# Swapping residues in an antibody Fv against a Vibrio antirestriction protein

Target, an antirestriction protein from Vibrio: MIVPSKDRLDFLPSMCGTKKSNFNLFEANLYRLAENKITGYSGSYWEFCKHETSIGTAYWLYPNLGDVELTQADNWFHEVVKDETAGIALSLMMLNLFIWYWHDKQDSELQRHYQNRYDALREYALTRSDADTIFRFLD

Starting Fv, numbered sequentially along each chain: VH: EVQLVESGGGLVQPGGSLRLSCAASGFTISDLPMHWVRQAPGKGLEWVAATNPERDETTYADSVKGRFTISADTSKNTAYLQMNSLRAEDTAVYYCARNRDSSGTALAYWGQGTLVTVSS VL: DIQMTQSPSSLSASVGDRVTITCRASQSSNFSVAWYQQKPGKAPKLLIYSIDRLQSGVPSRFSGSRSGTDFTLTISSLQPEDFATYYCQQKTFPITFGQGTKVEIK

This is the structural model for those sequences.
Amino acid sequence: MIVPSKDRLDFLPSMCGTKKSNFNLFEANLYRLAENKITGYSGSYWEFCKHETSIGTAYWLYPNLGDVELTQADNWFHEVVKDETAGIALSLMMLNLFIWYWHDKQDSELQRHYQNRYDALREYALTRSDADTIFRFLD
Amino acid sequence: EVQLVESGGGLVQPGGSLRLSCAASGFTISDLPMHWVRQAPGKGLEWVAATNPERDETTYADSVKGRFTISADTSKNTAYLQMNSLRAEDTAVYYCARNRDSSGTALAYWGQGTLVTVSS
Amino acid sequence: DIQMTQSPSSLSASVGDRVTITCRASQSSNFSVAWYQQKPGKAPKLLIYSIDRLQSGVPSRFSGSRSGTDFTLTISSLQPEDFATYYCQQKTFPITFGQGTKVEIK
Repeated sequence: MIVPSKDRLDFLPSMCGTKKSNFNLFEANLYRLAENKITGYSGSYWEFCKHETSIGTAYWLYPNLGDVELTQADNWFHEVVKDETAGIALSLMMLNLFIWYWHDKQDSELQRHYQNRYDALREYALTRSDADTIFRFLD
Repeated sequence: EVQLVESGGGLVQPGGSLRLSCAASGFTISDLPMHWVRQAPGKGLEWVAATNPERDETTYADSVKGRFTISADTSKNTAYLQMNSLRAEDTAVYYCARNRDSSGTALAYWGQGTLVTVSS
Repeated sequence: DIQMTQSPSSLSASVGDRVTITCRASQSSNFSVAWYQQKPGKAPKLLIYSIDRLQSGVPSRFSGSRSGTDFTLTISSLQPEDFATYYCQQKTFPITFGQGTKVEIK
């Protein structure tokens, strides 16, 4: 479900926790990841999305670009995908990187927070018709 | 149905060369990435090299870079590993393996392996 | 290069036991782990790809999971044919494997 514009200011605090430095870091790194993984990316309006699962709320973002060329040199992924497909894949990648980041900082609470967000989004992603594409990117 | 058959292993002296072959059947070798993985006697698995013939890309483990070359011949449906400047530590069973899918690196199909012994 | 550290290096178990093997990556990776079974004198066999997805033809007693930075292979009820060595694989080039876990009869 796309989050209404009146609720957009609350989205990143809900996804990443309320500490401003933390959710700003997440957002900045997600956009940098998009520059790396989406061919020709030069910025976009991003949709904020959530979906309730049995293990918590799944949160993700996607660039409102329509079809994009998504690449992962590390495993030879190179496909044109829908923008939301790319967004879910990049959100999962970013959530995983933040699990590692807070593990390395020895902050078990934030590590657990991002683990919970990762698990919920992964559960949702597995229910989607494009699940195979998402997990071929992440594989 | 999908089968990979390695050949070309044997005894070779240090500094020598050997070419391994991996004959593929049940699929077209240019459709999916191919890998070589080796296992020294009594040891674990070590990835050696991979090729994606469709993308004309190759990648190597640091331990073999500059000495080994992976390639594929689509007309013979065969992958190769050219091994030069062989060392004792290259002694292993060499497996060829095929990617599960066009991307990712999970190895769904394996050959039986061919033994390479590098010894004086 | 990412190292994969498996634990335990070996274990003894009886038929019917629940067996858990853990694999830890030395640093951040692109999130995918595969698990292989190898019997003596045979090539490895893919069991699990993409952390928790079961390869076709693999019994449902095998499962994969992730908790934090740890990846786990679980055999819910060990069978006689499951006595083997198990390897995890991280999937970013250059590909690396764990050192292996040997599962032995009690």

Every structure and binding effect described here comes from computation rather than experiment.

## Round 1

Q: How does VH P33E with VL F93Y stack up against the starting design on predicted binding?

A: Far behind it. VH Pro33 in CDR-H1 packs against the target's Trp76, and VL Phe93 in CDR-L3 against its Asp74 and Trp76. The variant has no reliable pose, so its contacts are unknown. Added polarity around Trp76 may be unwelcome, but neither swap can be singled out.

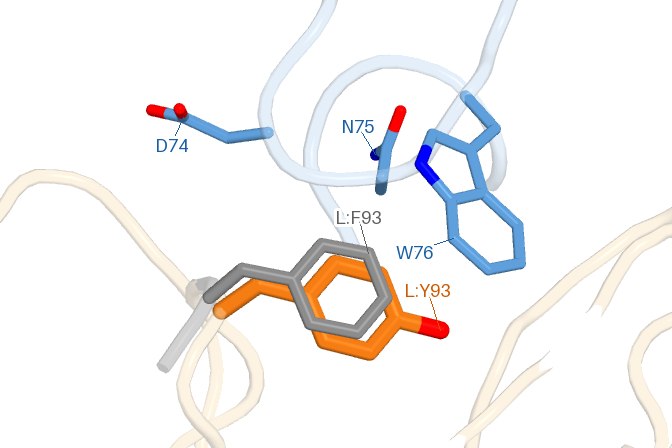
VL F93Y by the target's Asp74, Asn75 and Trp76, with the old side chain gray, the new one orange and target residues blue. These views use one predicted model apiece and draw its polar contacts as dashes; the text counts only contacts that most of the models share.

## Round 2

Q: Could you tell me whether VH S103M with VL I51L improves predicted affinity?

A: No, it drops. VH Ser103 in CDR-H3 lies against the target's Phe77 and hydrogen-bonds to its Arg136 backbone. Methionine, lacking a hydroxyl, rests on the target's Asp132 and Phe135 instead. In CDR-L2, leucine only grazes the target's Arg122, where isoleucine packs. Either change could be responsible, and both are discarded.

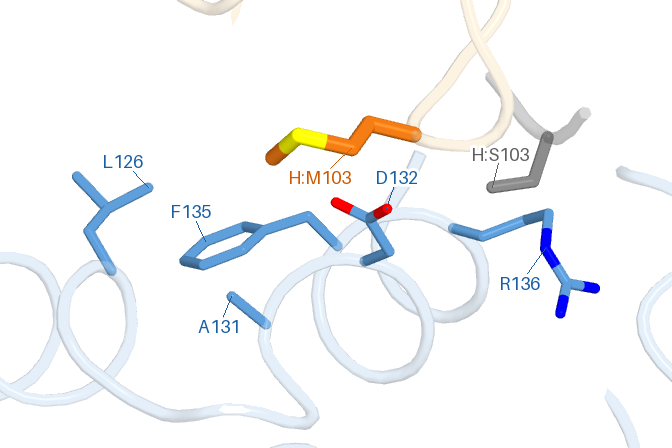
VH S103M near the target's Asp132, Phe135 and Arg136, with the old binder overlaid on the new pose.

## Round 3

Q: What is the expected affinity change for VL S28G with VL K91Y?

A: An increase, making this variant the incumbent. Glycine in CDR-L1 gives up serine's packing on the target's Trp100, while tyrosine in CDR-L3 packs on its Asp139 as lysine does. The likely gains lie elsewhere: VL Ser50 hydrogen-bonds to Asp139, VL Arg53 forms a salt bridge with the target's Asp132, and VH Asp101 no longer sits close to that like charge. The two swaps cannot be credited separately.

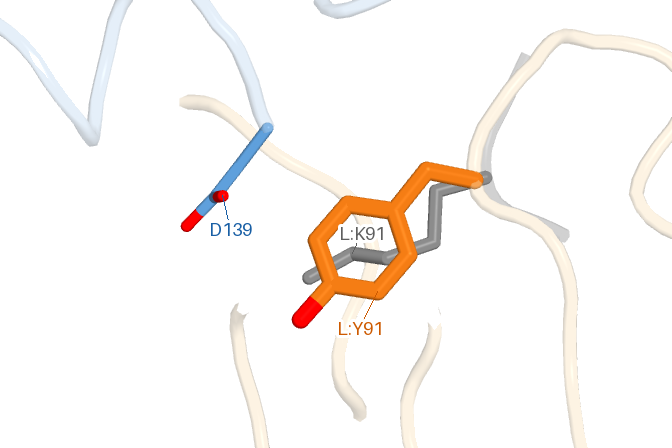
VL K91Y beside the target's Asp139.

## Round 4

Q: Rate VH E57Y with VL G28A for predicted binding: helps, hurts, or neutral?

A: Hurts, badly. In the incumbent, VH Glu57 in CDR-H2 packs on and hydrogen-bonds to the target's Trp76, while VL Gly28 just brushes its Leu97 and Trp100. Both replacements add bulk, but the variant cannot be placed with confidence, so the cause stays open.

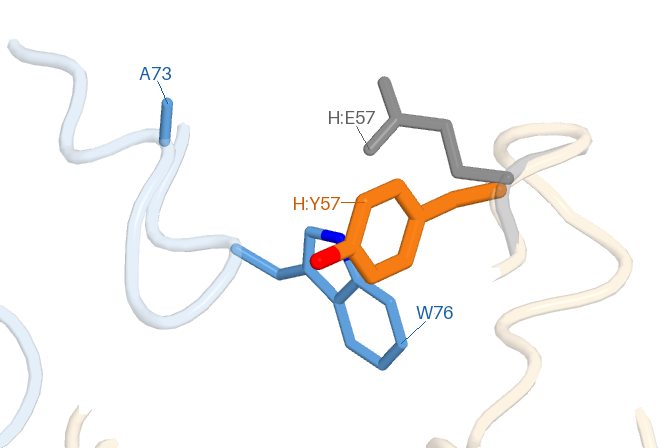
VH E57Y near the target's Ala73 and Trp76, with the variant overlaid on the incumbent's pose.

## Round 5

Q: Is VH N52D expected to increase affinity?

A: No; a decrease is expected. This CDR-H2 position still packs on the target's Trp76, but VH Pro33 and Ala50 lose their hold on that ring, and VH Arg55 its hydrogen bond to the target's His78. A negative charge probably unsettles this cluster, and new contacts elsewhere do not compensate.

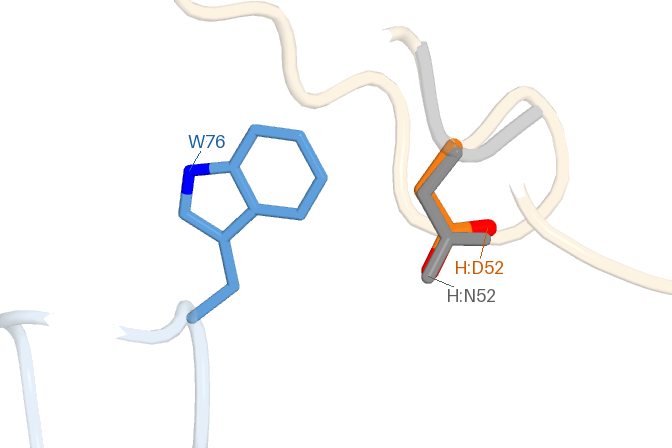
VH N52D at the target's Trp76, with the old binder overlaid on the new pose.

## Round 6

Q: Does VL N30I with VL D52T sacrifice predicted binding strength?

A: No, it improves, and both swaps join the incumbent. VL Asn30 in CDR-L1 makes only glancing contacts, whereas isoleucine's backbone hydrogen-bonds to the target's Asn96. In CDR-L2, threonine trades a salt bridge with the target's Arg122 for a hydrogen bond. VL Phe93 also gains a backbone-to-backbone bond with the target's Asp74 and packing on its Asn75. Better-seated loops may explain the pair's gain.

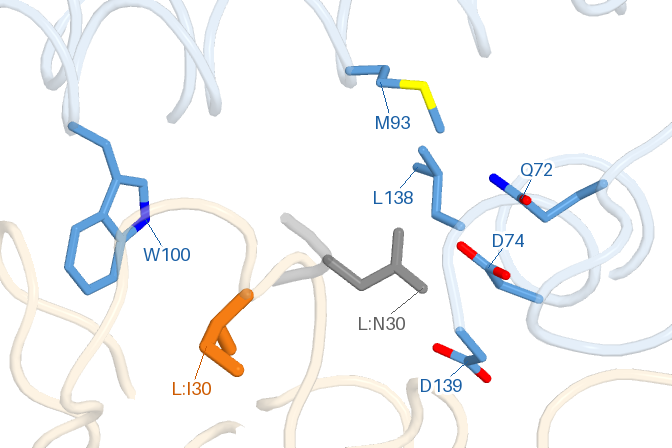
VL N30I among the target's Gln72, Asp74, Met93, Trp100, Leu138 and Asp139.

## Round 7

Q: How does VL S32G compare with the incumbent on predicted binding?

A: Far behind it. VL Ser32 in CDR-L1 packs against and hydrogen-bonds to the target's Asp139, and without it no dependable pose emerges. Glycine removes the hydroxyl and may loosen the loop, suggesting that this small polar residue is an anchor.

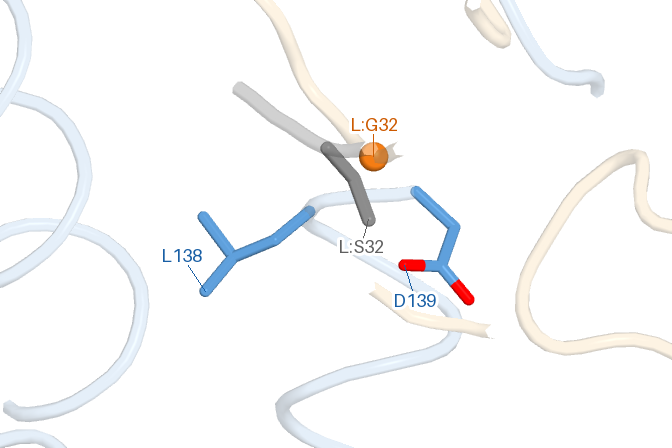
VL S32G near the target's Leu138 and Asp139, with the variant overlaid on the incumbent's pose.

## Round 8

Q: Would you tell me whether VL Y91V improves predicted affinity?

A: Yes, it does, and valine carries forward. Like tyrosine, it packs on the target's Asp139. Its smaller size may let neighboring CDR-H3 settle: VH Asp101 gains a salt bridge with the target's Arg136, and VH Thr105 packs on its Asn75. These gains apparently outweigh the loss of some contacts with the target's Trp76 and Trp100, including VH Glu57's hydrogen bond.

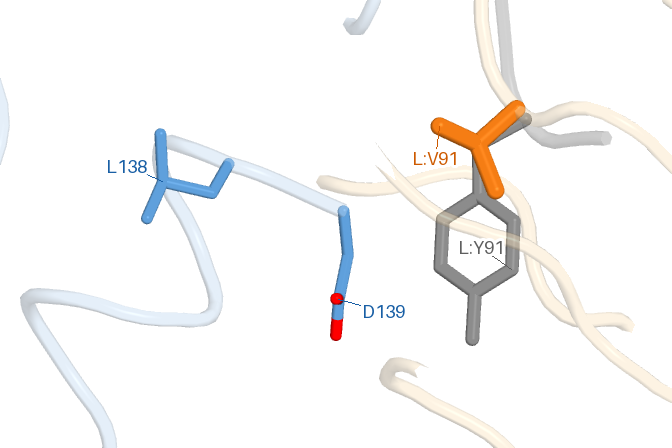
VL Y91V beside the target's Leu138 and Asp139.

## Round 9

Q: What affinity change is expected from VH P33Y?

A: A decrease. Tyrosine keeps proline's packing on the target's Trp76 and adds a hydrogen bond to its backbone. However, VH Gly104 loses its backbone bond with the target's Asn75, and VL Phe93 stops packing on its Asp74. The large ring seems to gain locally at its neighbors' expense.

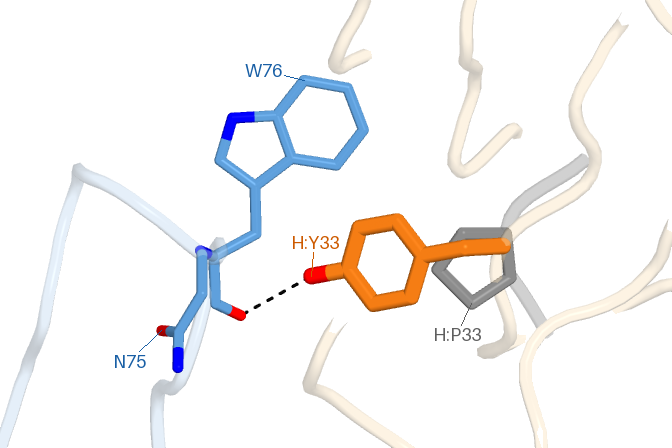
VH P33Y beside the target's Asn75 and Trp76.

## Round 10

Q: Rate VL G28V with VL S50E for predicted binding: helps, hurts, or neutral?

A: Hurts, by a wide margin. Valine, like glycine, hardly reaches the target's Trp100. In CDR-L2, glutamate keeps the backbone bond to the target's Arg122 and packs on its Phe135 and Asp139, but replaces serine's hydrogen bond to Asp139 with a nearby like charge. Repulsion is a plausible cause, though valine may contribute.

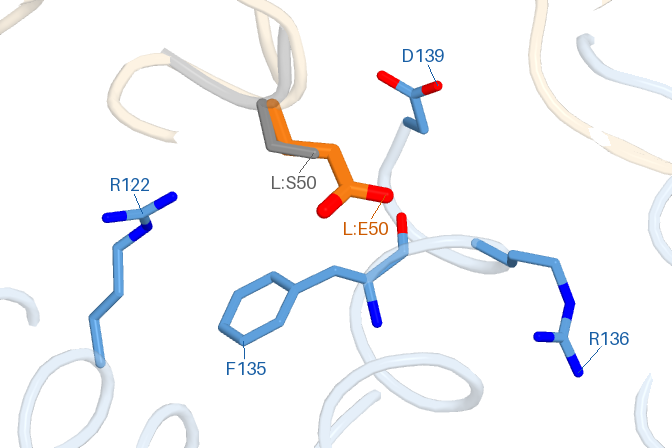
VL S50E among the target's Arg122, Phe135, Arg136 and Asp139.

## Round 11

Q: Is VH N52H expected to increase affinity?

A: No; little change is expected, and the incumbent stays. Histidine packs on the target's Trp76 as asparagine does. VH Arg55 shifts its hydrogen bond from the target's His78 to the Trp76 backbone, and VH Glu57 regains its bond to Trp76. A polar, largely uncharged residue appears acceptable here.

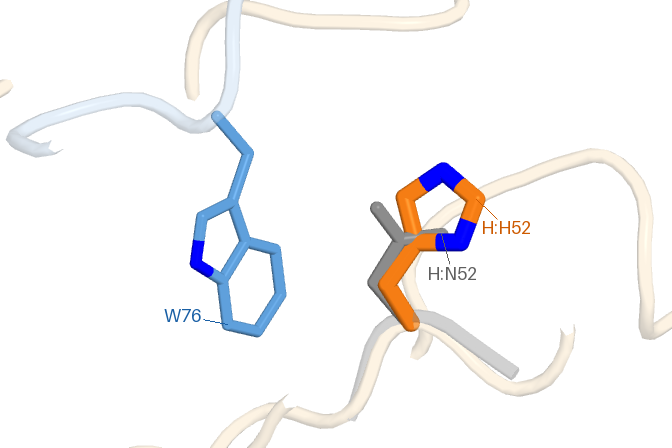
VH N52H against the target's Trp76.

## Round 12

Q: Does VH N52L with VL S32L sacrifice predicted binding strength?

A: Yes, a great deal. VH Leu52 still packs on the target's Trp76, though VH Arg55 stops packing on its His78. VL Leu32 lies against the target's Leu138 and Asp139 but cannot replace serine's hydrogen bond to Asp139, and VL Ser50 loses its own as well. Stripping this carboxylate of partners is the likelier cause, given Round 7, but the swaps are not separated.

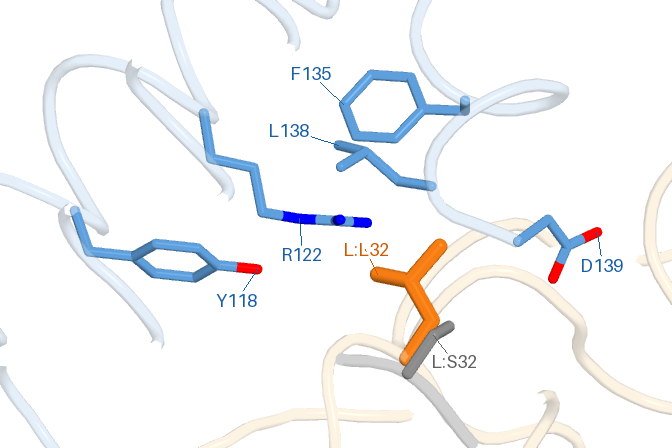
VL S32L among the target's Tyr118, Arg122, Phe135, Leu138 and Asp139.

## Round 13

Q: How does VH S103Y stack up against the incumbent on predicted binding?

A: Behind it. Tyrosine packs on the target's Arg136 but forfeits serine's bond to that residue's backbone and its contact with the target's Phe77. VH Gly104 also loses its backbone bond with the target's Asn75. As with methionine, a larger side chain seems to fit poorly.

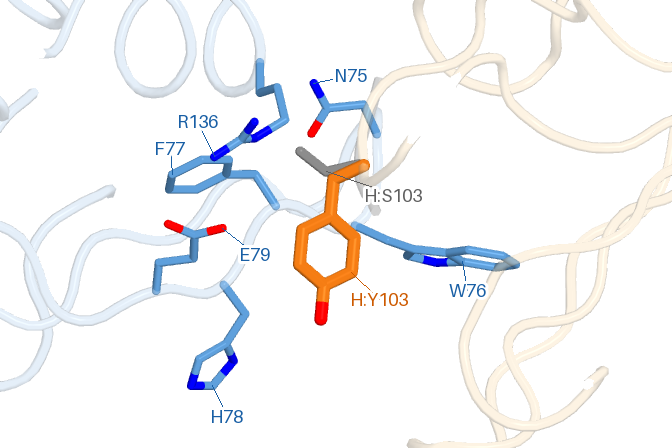
VH S103Y near the target's Asn75, Trp76, Phe77 and Arg136.

## Round 14

Q: Could you tell me whether VL G28S with VL T52D improves predicted affinity?

A: No, it falls. Both swaps restore starting residues, bringing back serine's packing on the target's Trp100 and aspartate's salt bridge with its Arg122. These favorable-looking contacts do not explain the decline, and either reversal could be responsible.

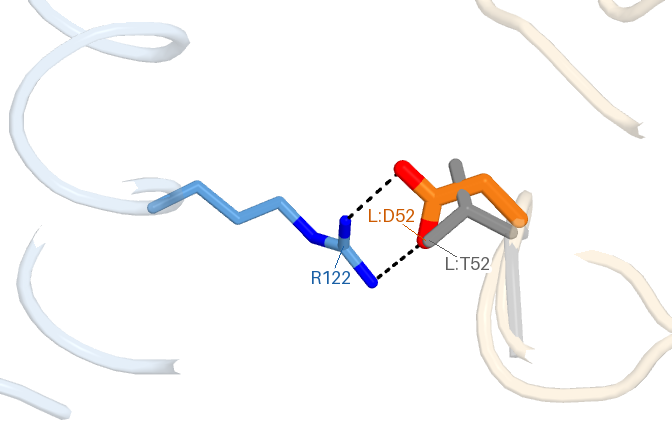
VL T52D beside the target's Arg122.

## The best design and what the target wants

The best design is the incumbent from Round 8, predicted to bind far better than the start and modelled with a confident interface. It carries VL S28G, N30I, D52T and K91V, with VH unchanged.

Final sequence: VH: EVQLVESGGGLVQPGGSLRLSCAASGFTISDLPMHWVRQAPGKGLEWVAATNPERDETTYADSVKGRFTISADTSKNTAYLQMNSLRAEDTAVYYCARNRDSSGTALAYWGQGTLVTVSS VL: DIQMTQSPSSLSASVGDRVTITCRASQGSIFSVAWYQQKPGKAPKLLIYSITRLQSGVPSRFSGSRSGTDFTLTISSLQPEDFATYYCQQVTFPITFGQGTKVEIK

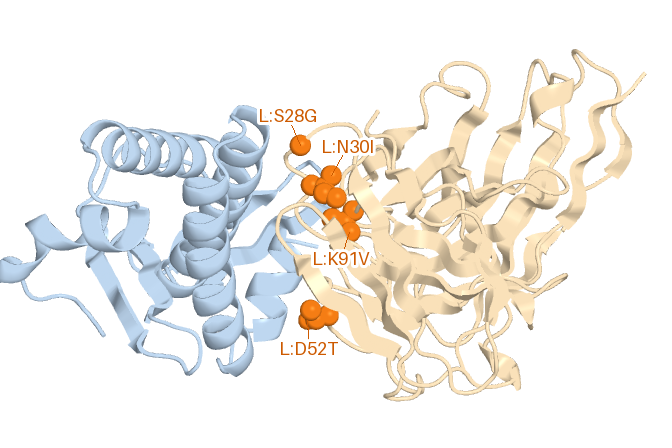
The final complex, with the target pale blue, the binder pale orange and side chains that differ from the start as orange spheres.

Around the target's Asp139, the predictions favor small hydrogen-bond donors at VL Ser32 and Ser50, with compact valine rather than tyrosine at VL 91. Avoid removing those hydroxyls or bringing an acid close.

The target's Trp76 is cradled by VH Pro33, Ala50, Asn52, Glu57 and Thr59, together with VL Phe93. The predictions favor proline over tyrosine at VH 33, and asparagine or histidine over aspartate at VH 52. They also favor small serine at VH 103, which bonds to the target's Arg136 backbone while VH Gly104 holds the backbone of its Asn75.

On the target's helices, VL Ile30 and Phe31 supply hydrophobic packing on Trp100, Met93 and Leu97, while VH Asp101 pairs with Arg136 and VL Arg53 with Asp132. Glycine at VL 28 and threonine at VL 52 are favored, though only assessed alongside other swaps. Avoid pursuing an extra contact or salt bridge for its own sake, since variants that gain one can still be predicted to bind less well.